# Designing a minibinder against ribosomal protein S18-alanine N-acetyltransferase

Target, from Clostridium (possibly one domain of the protein): MKRRLNKMTDLTVEKLSPLNILGVKDICDLSFATPWSLISIEKELINKNAVYIVIRLGNKVVAFGGCWLILDEAHITNIAVHPNFRGNSFGDIVVENLINSCKELKISSMTLEVRASNLAAINLYKKHNFTLEGVRKNFYEHPNEDAHIMWNYNI

Starting binder, 86 residues: MSEETERKLEKAFRLVRPLFVKIILDYLARGEEIEYDEEALEEILNRGASDEEIDEFARENGVSPEEVREYMREQLRKIFDFLKEN

Folding the sequences together gives this model.
Amino acid sequence: MKRRLNKMTDLTVEKLSPLNILGVKDICDLSFATPWSLISIEKELINKNAVYIVIRLGNKVVAFGGCWLILDEAHITNIAVHPNFRGNSFGDIVVENLINSCKELKISSMTLEVRASNLAAINLYKKHNFTLEGVRKNFYEHPNEDAHIMWNYNI
Amino acid sequence: MSEETERKLEKAFRLVRPLFVKIILDYLARGEEIEYDEEALEEILNRGASDEEIDEFARENGVSPEEVREYMREQLRKIFDFLKEN
Repeated sequence: MKRRLNKMTDLTVEKLSPLNILGVKDICDLSFATPWSLISIEKELINKNAVYIVIRLGNKVVAFGGCWLILDEAHITNIAVHPNFRGNSFGDIVVENLINSCKELKISSMTLEVRASNLAAINLYKKHNFTLEGVRKNFYEHPNEDAHIMWNYNI
Repeated sequence: MSEETERKLEKAFRLVRPLFVKIILDYLARGEEIEYDEEALEEILNRGASDEEIDEFARENGVSPEEVREYMREQLRKIFDFLKEN
């Protein structure tokens, strides 16, 4: 009846926590061929060199993403939006919050790898000032596919 | 090697470093524990750059393939040292 309006007024952007980790695991299972185990996600909770953003609508986790902070660079680990909630700019919200968190931590640049066929993700990253800096042929498997290496040098 | 050649390799390595991190992330995603030792280093290096890619980098930068491999090992060791400490 009024699901779209309630959806927008119930939006929460928060850090990864024990309260939202099972929702993050659900998105991983829906989004990746080799999803992170719950144990691996739990290790990210205590990783002092990681930043993770989680988006909830009410009690439902609808998106998440994070990065590892290595030297002065942020390496994006995962970004995913629950399949039933795509097309609502949640990916933009995740990327924007990751960039802002990294700026506050004095990180100078961010990078990621993405399947060449993932045009939606590539366009999302370009919108956030990532540029294609290289292609690694046949980096991904199942199926074999090139990786696009993208950087944002001006965060 | 010369300072100019090292600068060229550092710029090129910015295209390789994310791949090394991604390979490490893939191992961890599968629940595998990584011993940050020389065997793991060589495995990740070989997945991250083929012999053909190393040969091409070497030709383009006027260095031997072994110099390129050793540069890549040194950079991956820095990543390992960082991850072990954190």

The site spans target strands bearing Trp68, Ile70, His75, Glu113 and Trp151, loops bearing Trp36 and Phe139, and a helix bearing Ser40. The binder meets it mainly through helix 1, with further contacts from helix 4 and the region around Glu53.

All structures and binding outcomes here are computed, not measured. Each variant carries mutations in the binder and is compared with the best design so far.

## The middle of helix 1

Q: Is K22R a predicted upgrade?

A: Yes, an upgrade. Binder Lys22 lies against the target's Glu113 and Phe139. Arginine keeps both neighbours, forms a salt bridge with Glu113, touches target Thr77 and hydrogen-bonds to the backbone of target Ile76 and Thr77. The charge is unchanged, so the gain probably comes from the guanidinium group's ability to engage several acceptors at once. K22R is carried forward.

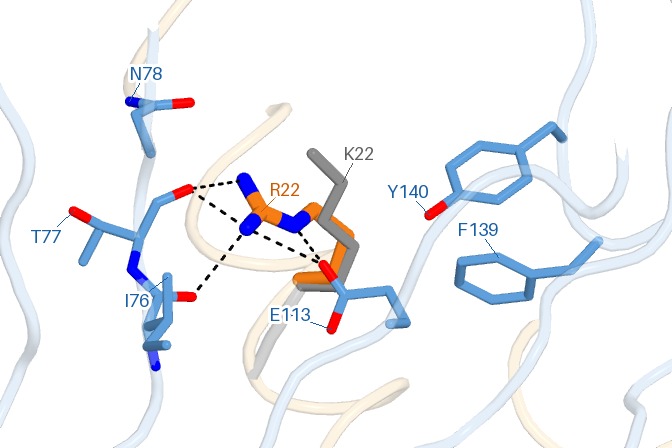
K22R near target Ile76, Thr77, Glu113 and Phe139, with the old side chain gray, the new one orange and target residues blue. The close-ups each come from a single predicted structure, whose polar contacts are dashed; the text counts only contacts that most of the models share.

Q: Does L25S retain, exceed or fall short of the predicted binding of the best design so far?

A: It retains it. Binder Leu25 rests on the target's Trp68 and Thr77, while serine reaches only Trp68. Leucine's extra bulk appears to add little, but with no gain the mutation is not kept.

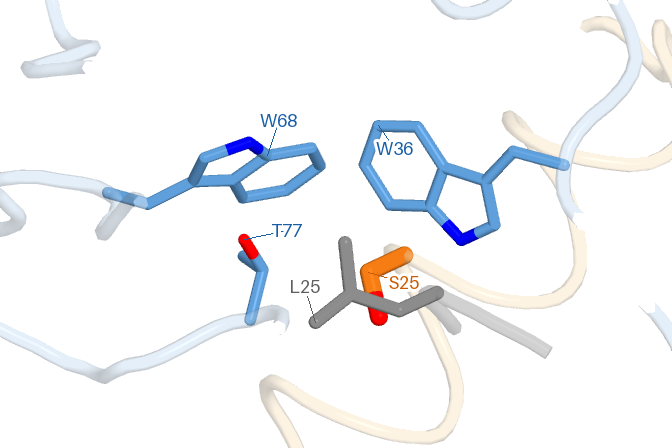
L25S beside target Trp36, Trp68 and Thr77.

## Along helix 1 and its neighbours

Q: True or false: R14Q+A29S+F82Y would boost predicted affinity.

A: False; predicted affinity drops sharply. Binder Gln14 keeps arginine's contacts with target Trp151 and Tyr153 and adds a hydrogen bond to Tyr153. Ser29 trades contact with target Trp36 for a backbone hydrogen bond with target Lys43. In helix 4, Tyr82 leaves the target's Asn49 and Leu69 for Leu71, and binder Pro18 also slips off target Thr111 and Trp151. The new hydrogen bonds may not repay the lost packing, though no single mutation can be blamed.

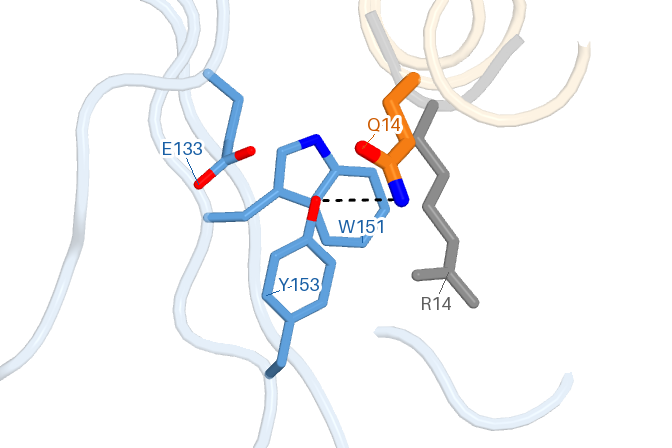
R14Q beside target Glu133, Trp151 and Tyr153.

Q: Would R14M+V16W+L83N change how the binder is expected to bind?

A: Yes, it is expected to bind far more weakly, and cannot be placed reliably on the target. Beforehand, binder Arg14 lies against target Trp151 and Tyr153, Val16 just grazes target Arg136, and Leu83 in helix 4 touches target Trp68. The variant removes a charge, adds a bulky ring and makes a hydrophobic contact polar, and any of these could be responsible.

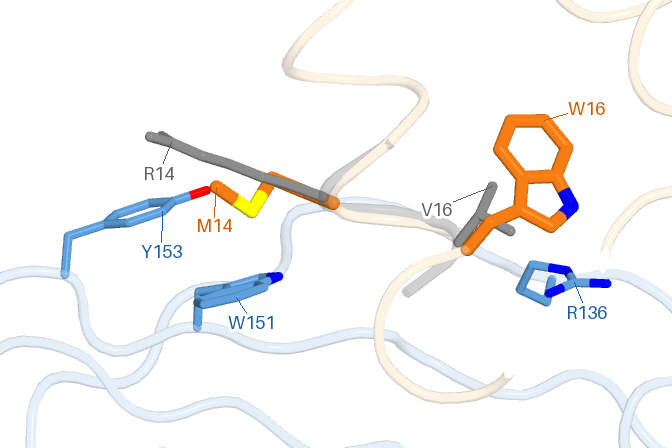
R14M and V16W with target Arg136, Trp151 and Tyr153.

Q: Does P18A raise, lower or preserve predicted binding?

A: It lowers it. Binder Pro18 nestles against the target's Thr111, Ile149 and Trp151, whereas alanine only brushes this surface. Binder Arg14 also loses its backbone hydrogen bond with Trp151. Alanine is normally the better helix former, but here the proline ring seems to supply a useful shape.

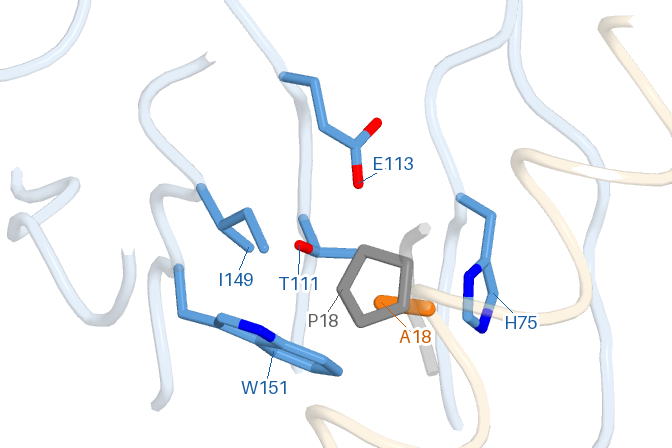
P18A among target His75, Thr111, Glu113, Ile149 and Trp151.

Q: How does V21S+R22L+S50E affect the computed favourability of binding?

A: It falls steeply, and the modelled complex becomes uncertain. Serine replaces the nonpolar binder Val21 that sits against target Ile70 and His75. Leucine at 22 cannot make arginine's salt bridge or side-chain hydrogen bonds. Binder Ser50, in a loop, only skims target Arg136. The helix 1 mutations are the likelier culprits, but neither is isolated.

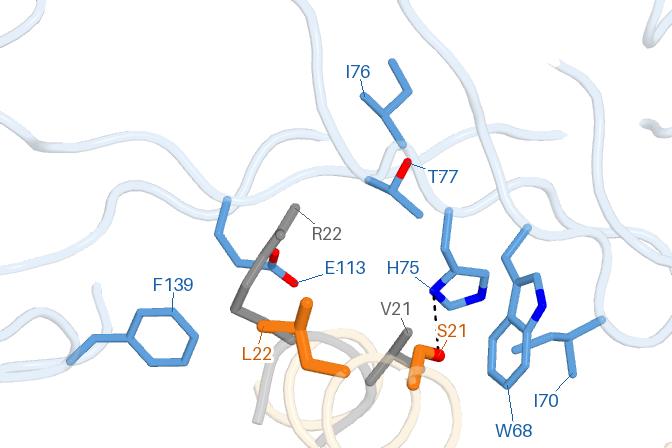
R22L and V21S with target Ile70, His75, Thr77 and Glu113.

Q: Is L19E an upgrade in the predictions?

A: No, more of a sidegrade. Binder Leu19 touches the target's Glu113, Arg136, Phe139 and Ile149. Glutamate keeps Phe139 and forms a salt bridge with Arg136, while binder Arg22 loses its hold on target Thr77. The new charge pair plausibly just offsets the lost contacts. Leu19 stays.

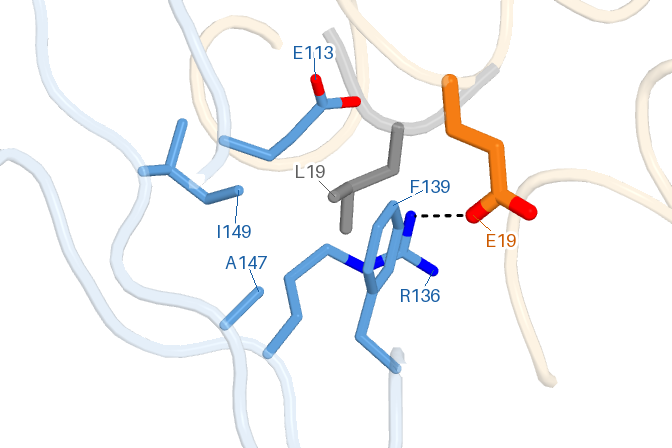
L19E near target Glu113, Arg136, Phe139 and Ile149.

Q: Does V21Q match, exceed or fall short of the best design so far in predicted binding?

A: It falls far short, with no dependable placement on the target. This time the loss of binder Val21 is isolated. Glutamine is longer and ends in an amide that needs hydrogen-bond partners, so the surface at target Ile70 and His75 probably calls for a compact, nonpolar side chain. That would also fit the earlier result with serine.

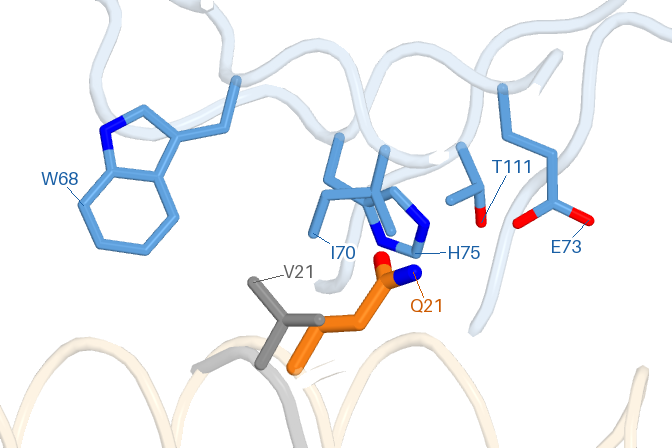
V21Q, laid onto the earlier design's pose, near target Trp68, Ile70 and His75.

Q: True or false: L19F+A29I+A49Y would increase modelled affinity.

A: False; modelled affinity goes down. Binder Phe19 keeps target Arg136 and Phe139 but loses Glu113 and Ile149. Ile29 stays on target Trp36 and adds a backbone hydrogen bond with target Ser40, while Tyr49, in a binder loop, settles against Arg136. Binder Leu83 loses target Trp68. Together, the larger side chains may shift the binder's seating.

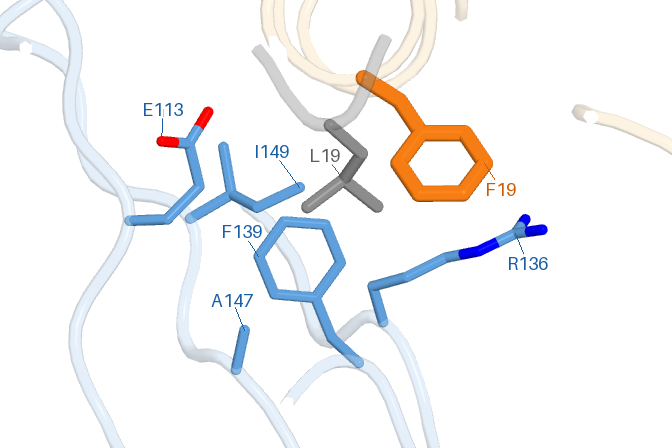
L19F near target Glu113, Arg136, Phe139 and Ile149.

Q: Would L15I+R17W+E85S make any difference to predicted binding?

A: Yes, predicted binding is much weaker. Binder position 15 shifts from target Glu133 to Gly134. Trp17 hydrogen-bonds to target Glu73 but cannot reproduce arginine's salt bridge. Position 85 in helix 4 gives up only a glancing contact with target Lys48. Binder Arg22 and Phe82 lose packing too, so the missing charge pair is just one possible cause.

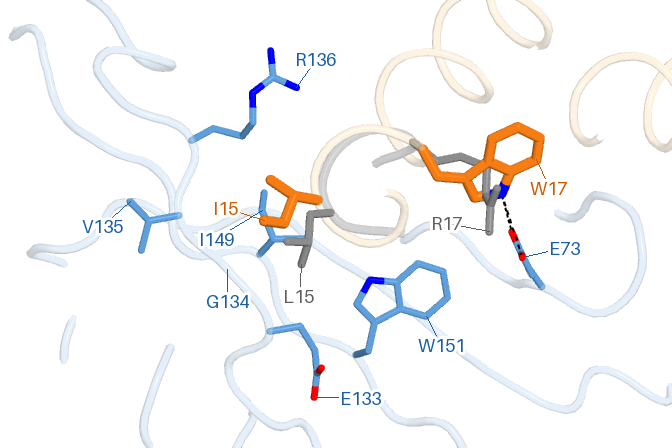
L15I and R17W with target Glu73, Glu133 and Gly134.

## The two ends of helix 1

Q: Is L28V expected to raise, lower or preserve binding?

A: It is expected to raise it. Near the helix's far end, binder Leu28 touches target Trp68 and makes a backbone hydrogen bond with target Ser40. Valine keeps both and also meets target Trp36, while binder Ala29 gains a backbone-to-backbone hydrogen bond with target Ser37. The shorter branched side chain may let the helix settle closer. L28V joins K22R in the best design so far.

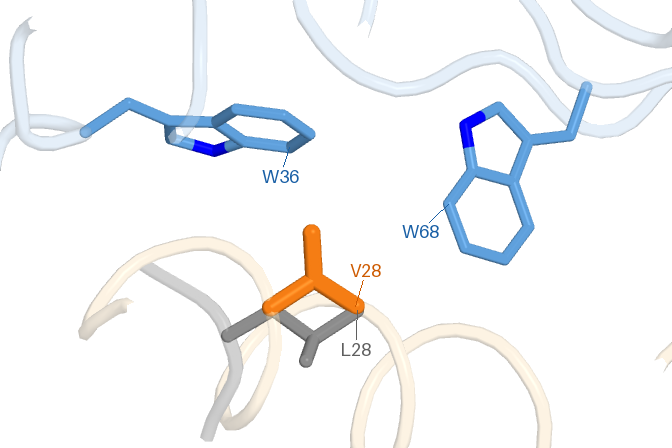
L28V with target Trp36 and Trp68.

Q: What does L15E do to the computed favourability of binding?

A: It goes down. Binder Leu15 lies against target Glu133 and Gly134, but glutamate makes only faint contact there, perhaps because Glu133 repels it. The distant bond between binder Ala29 and target Ser37 also disappears. Compare L19E, where the same substitution has a positive partner and is tolerated.

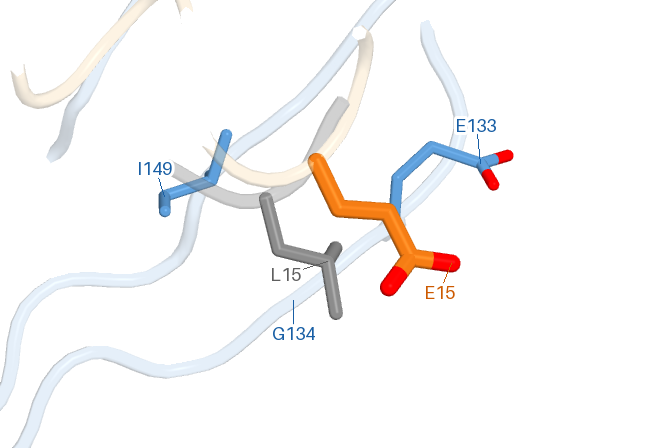
L15E near target Glu133, Gly134 and Ile149.

Q: Is V28I+A49L+E53L a predicted upgrade?

A: No, it comes out about level and is not kept. Binder Ile28 holds target Trp68 and Ser40 but loses Trp36, and Ala29 loses its bond with target Ser37. Binder Leu49, like alanine, hardly reaches target Arg136, and Leu53 in helix 3 gives up glutamate's salt bridge to that residue. The contacts do not explain why these losses cost so little.

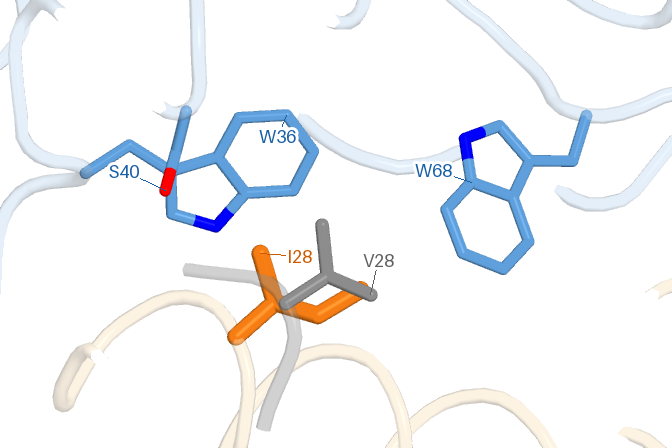
V28I with target Trp36, Ser40 and Trp68.

Q: Does K11R+F13K+V21I retain, exceed or fall short of the modelled binding of the best design so far?

A: It exceeds it. Binder positions 11 and 13 make no lasting contact with the target before or after. Ile21 covers target Ile70 and His75 as valine does, with an extra carbon, and these two residues gain contacts from binder Leu83 and Pro18 respectively. Binder Leu15 and Leu19 shed some packing. A fuller nonpolar fit at 21 is a plausible reason, but the credit cannot be divided. All three mutations are carried forward.

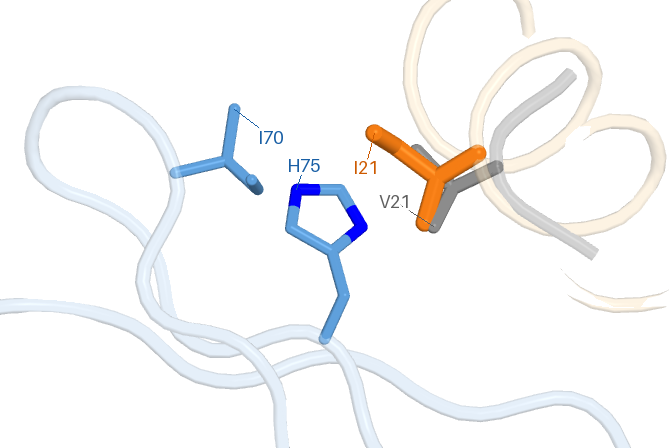
V21I with target Ile70 and His75.

Q: True or false: R14S+P18I+V28A would strengthen predicted binding.

A: False; predicted binding weakens. By now, binder Arg14 forms a salt bridge with target Glu133 and hydrogen bonds with target Trp151 and Tyr153. Serine keeps only a touch on Trp151. Binder Ile18 gains target Glu113 but loses His75 and Trp151, while Ala28 keeps valine's partners. The contacts point toward positions 14 and 18 without separating them.

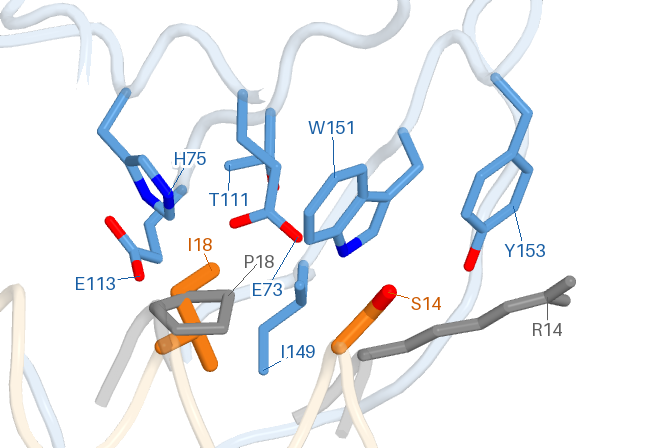
P18I and R14S with target His75, Thr111, Trp151 and Tyr153.

## Helices 1 and 4 against the target's strands

Q: Would I79Y leave the binder binding any differently in the predictions?

A: Yes, it is predicted to bind more weakly. Binder Ile79, in helix 4, touches target Ile70. Tyrosine extends to target Leu71 and hydrogen-bonds to Glu73 and His75. However, binder Pro18 loses His75 and binder Phe82 loses target Leu69, suggesting that the ring wins its contacts by displacing its neighbours.

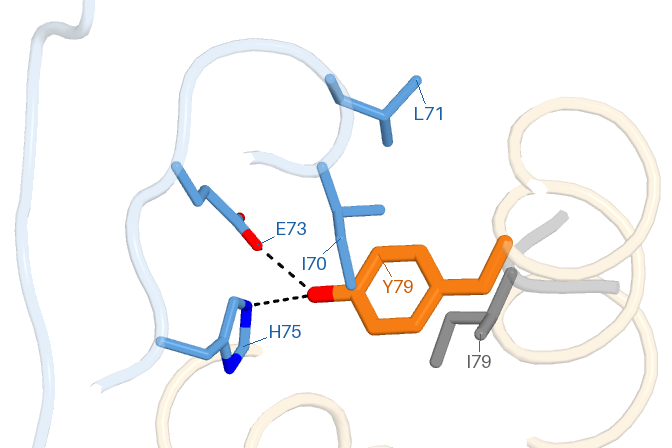
I79Y with target Ile70, Leu71, Glu73 and His75.

Q: Does R14I+P18Q+F82M raise, lower or preserve computed binding?

A: It lowers it greatly. Binder Ile14 loses arginine's salt bridge and hydrogen bonds. Gln18 keeps proline's partners and adds hydrogen bonds to target Glu113 and Arg136, while Met82 loses target Leu69 and gains a backbone hydrogen bond with target Asn49. Binder Ala29 also loses its bonds with target Ser37 and Ser40. The helix may be sitting differently, but the cause is not isolated.

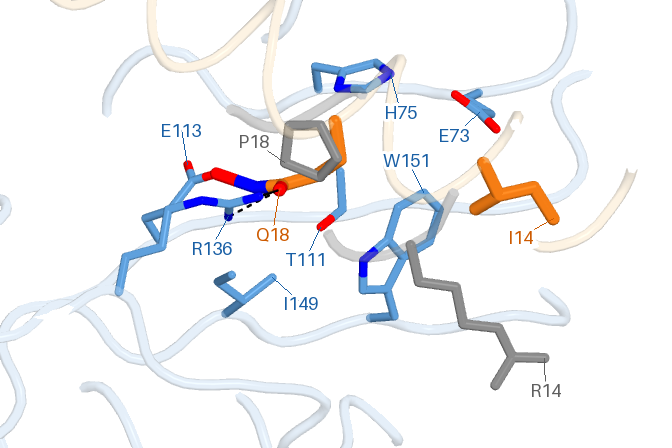
P18Q and R14I with target His75, Glu113, Arg136 and Trp151.

Q: How is the predicted favourability of binding affected by I24V?

A: It goes down. Both isoleucine and valine at binder position 24, in helix 1, touch target Trp68, so the contacts alone do not explain the drop. With one carbon fewer, valine may cover the indole ring less fully.

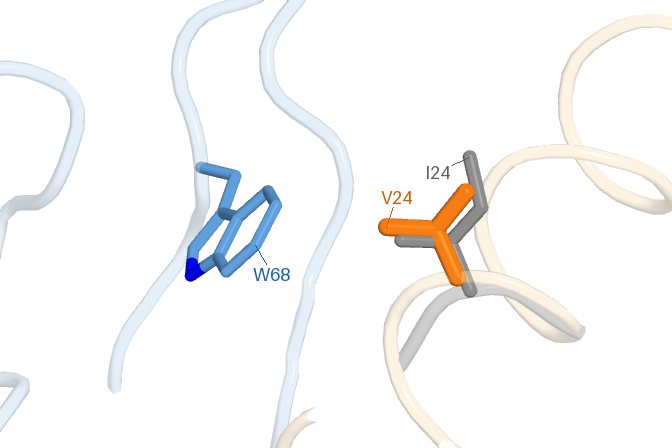
I24V beside target Trp68.

## What this target wants

The best design overall carries K11R+F13K+V21I+K22R+L28V. It is predicted to bind far better than the start, and its interface is modelled with confidence.

Final binder: MSEETERKLERAKRLVRPLFIRIILDYVARGEEIEYDEEALEEILNRGASDEEIDEFARENGVSPEEVREYMREQLRKIFDFLKEN

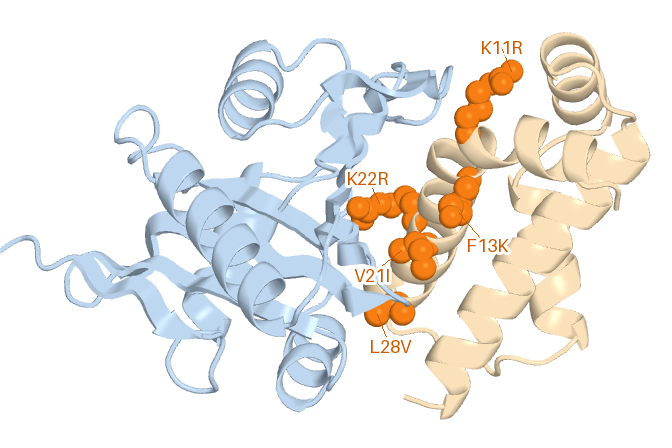
The final complex, with the target pale blue, the binder pale orange and side chains that differ from the start as orange spheres.

The predictions favor a closely fitted nonpolar face on binder helix 1. That means proline at 18 against target Thr111, Ile149 and Trp151, and valine or isoleucine at 21 against target Ile70 and His75. Isoleucine at 24 and valine at 28 suit target Trp68, with the valine also reaching Trp36. Binder Ile79, Phe82 and Leu83 extend this face from helix 4.

They also favor arginine at binder position 22, paired with target Glu113 and the nearby backbone. Binder Arg14 and Arg17, facing target Glu133 and Glu73, look worth keeping, although they are only ever replaced alongside other mutations. Binder positions 19 and 25 are more forgiving, accepting glutamate and serine respectively.

The predictions disfavor a polar residue at 21, an acid at 15, smaller side chains at 18 or 24, and tyrosine at 79. Extra hydrogen bonds are no guarantee of better predicted binding when they come at the expense of existing packing.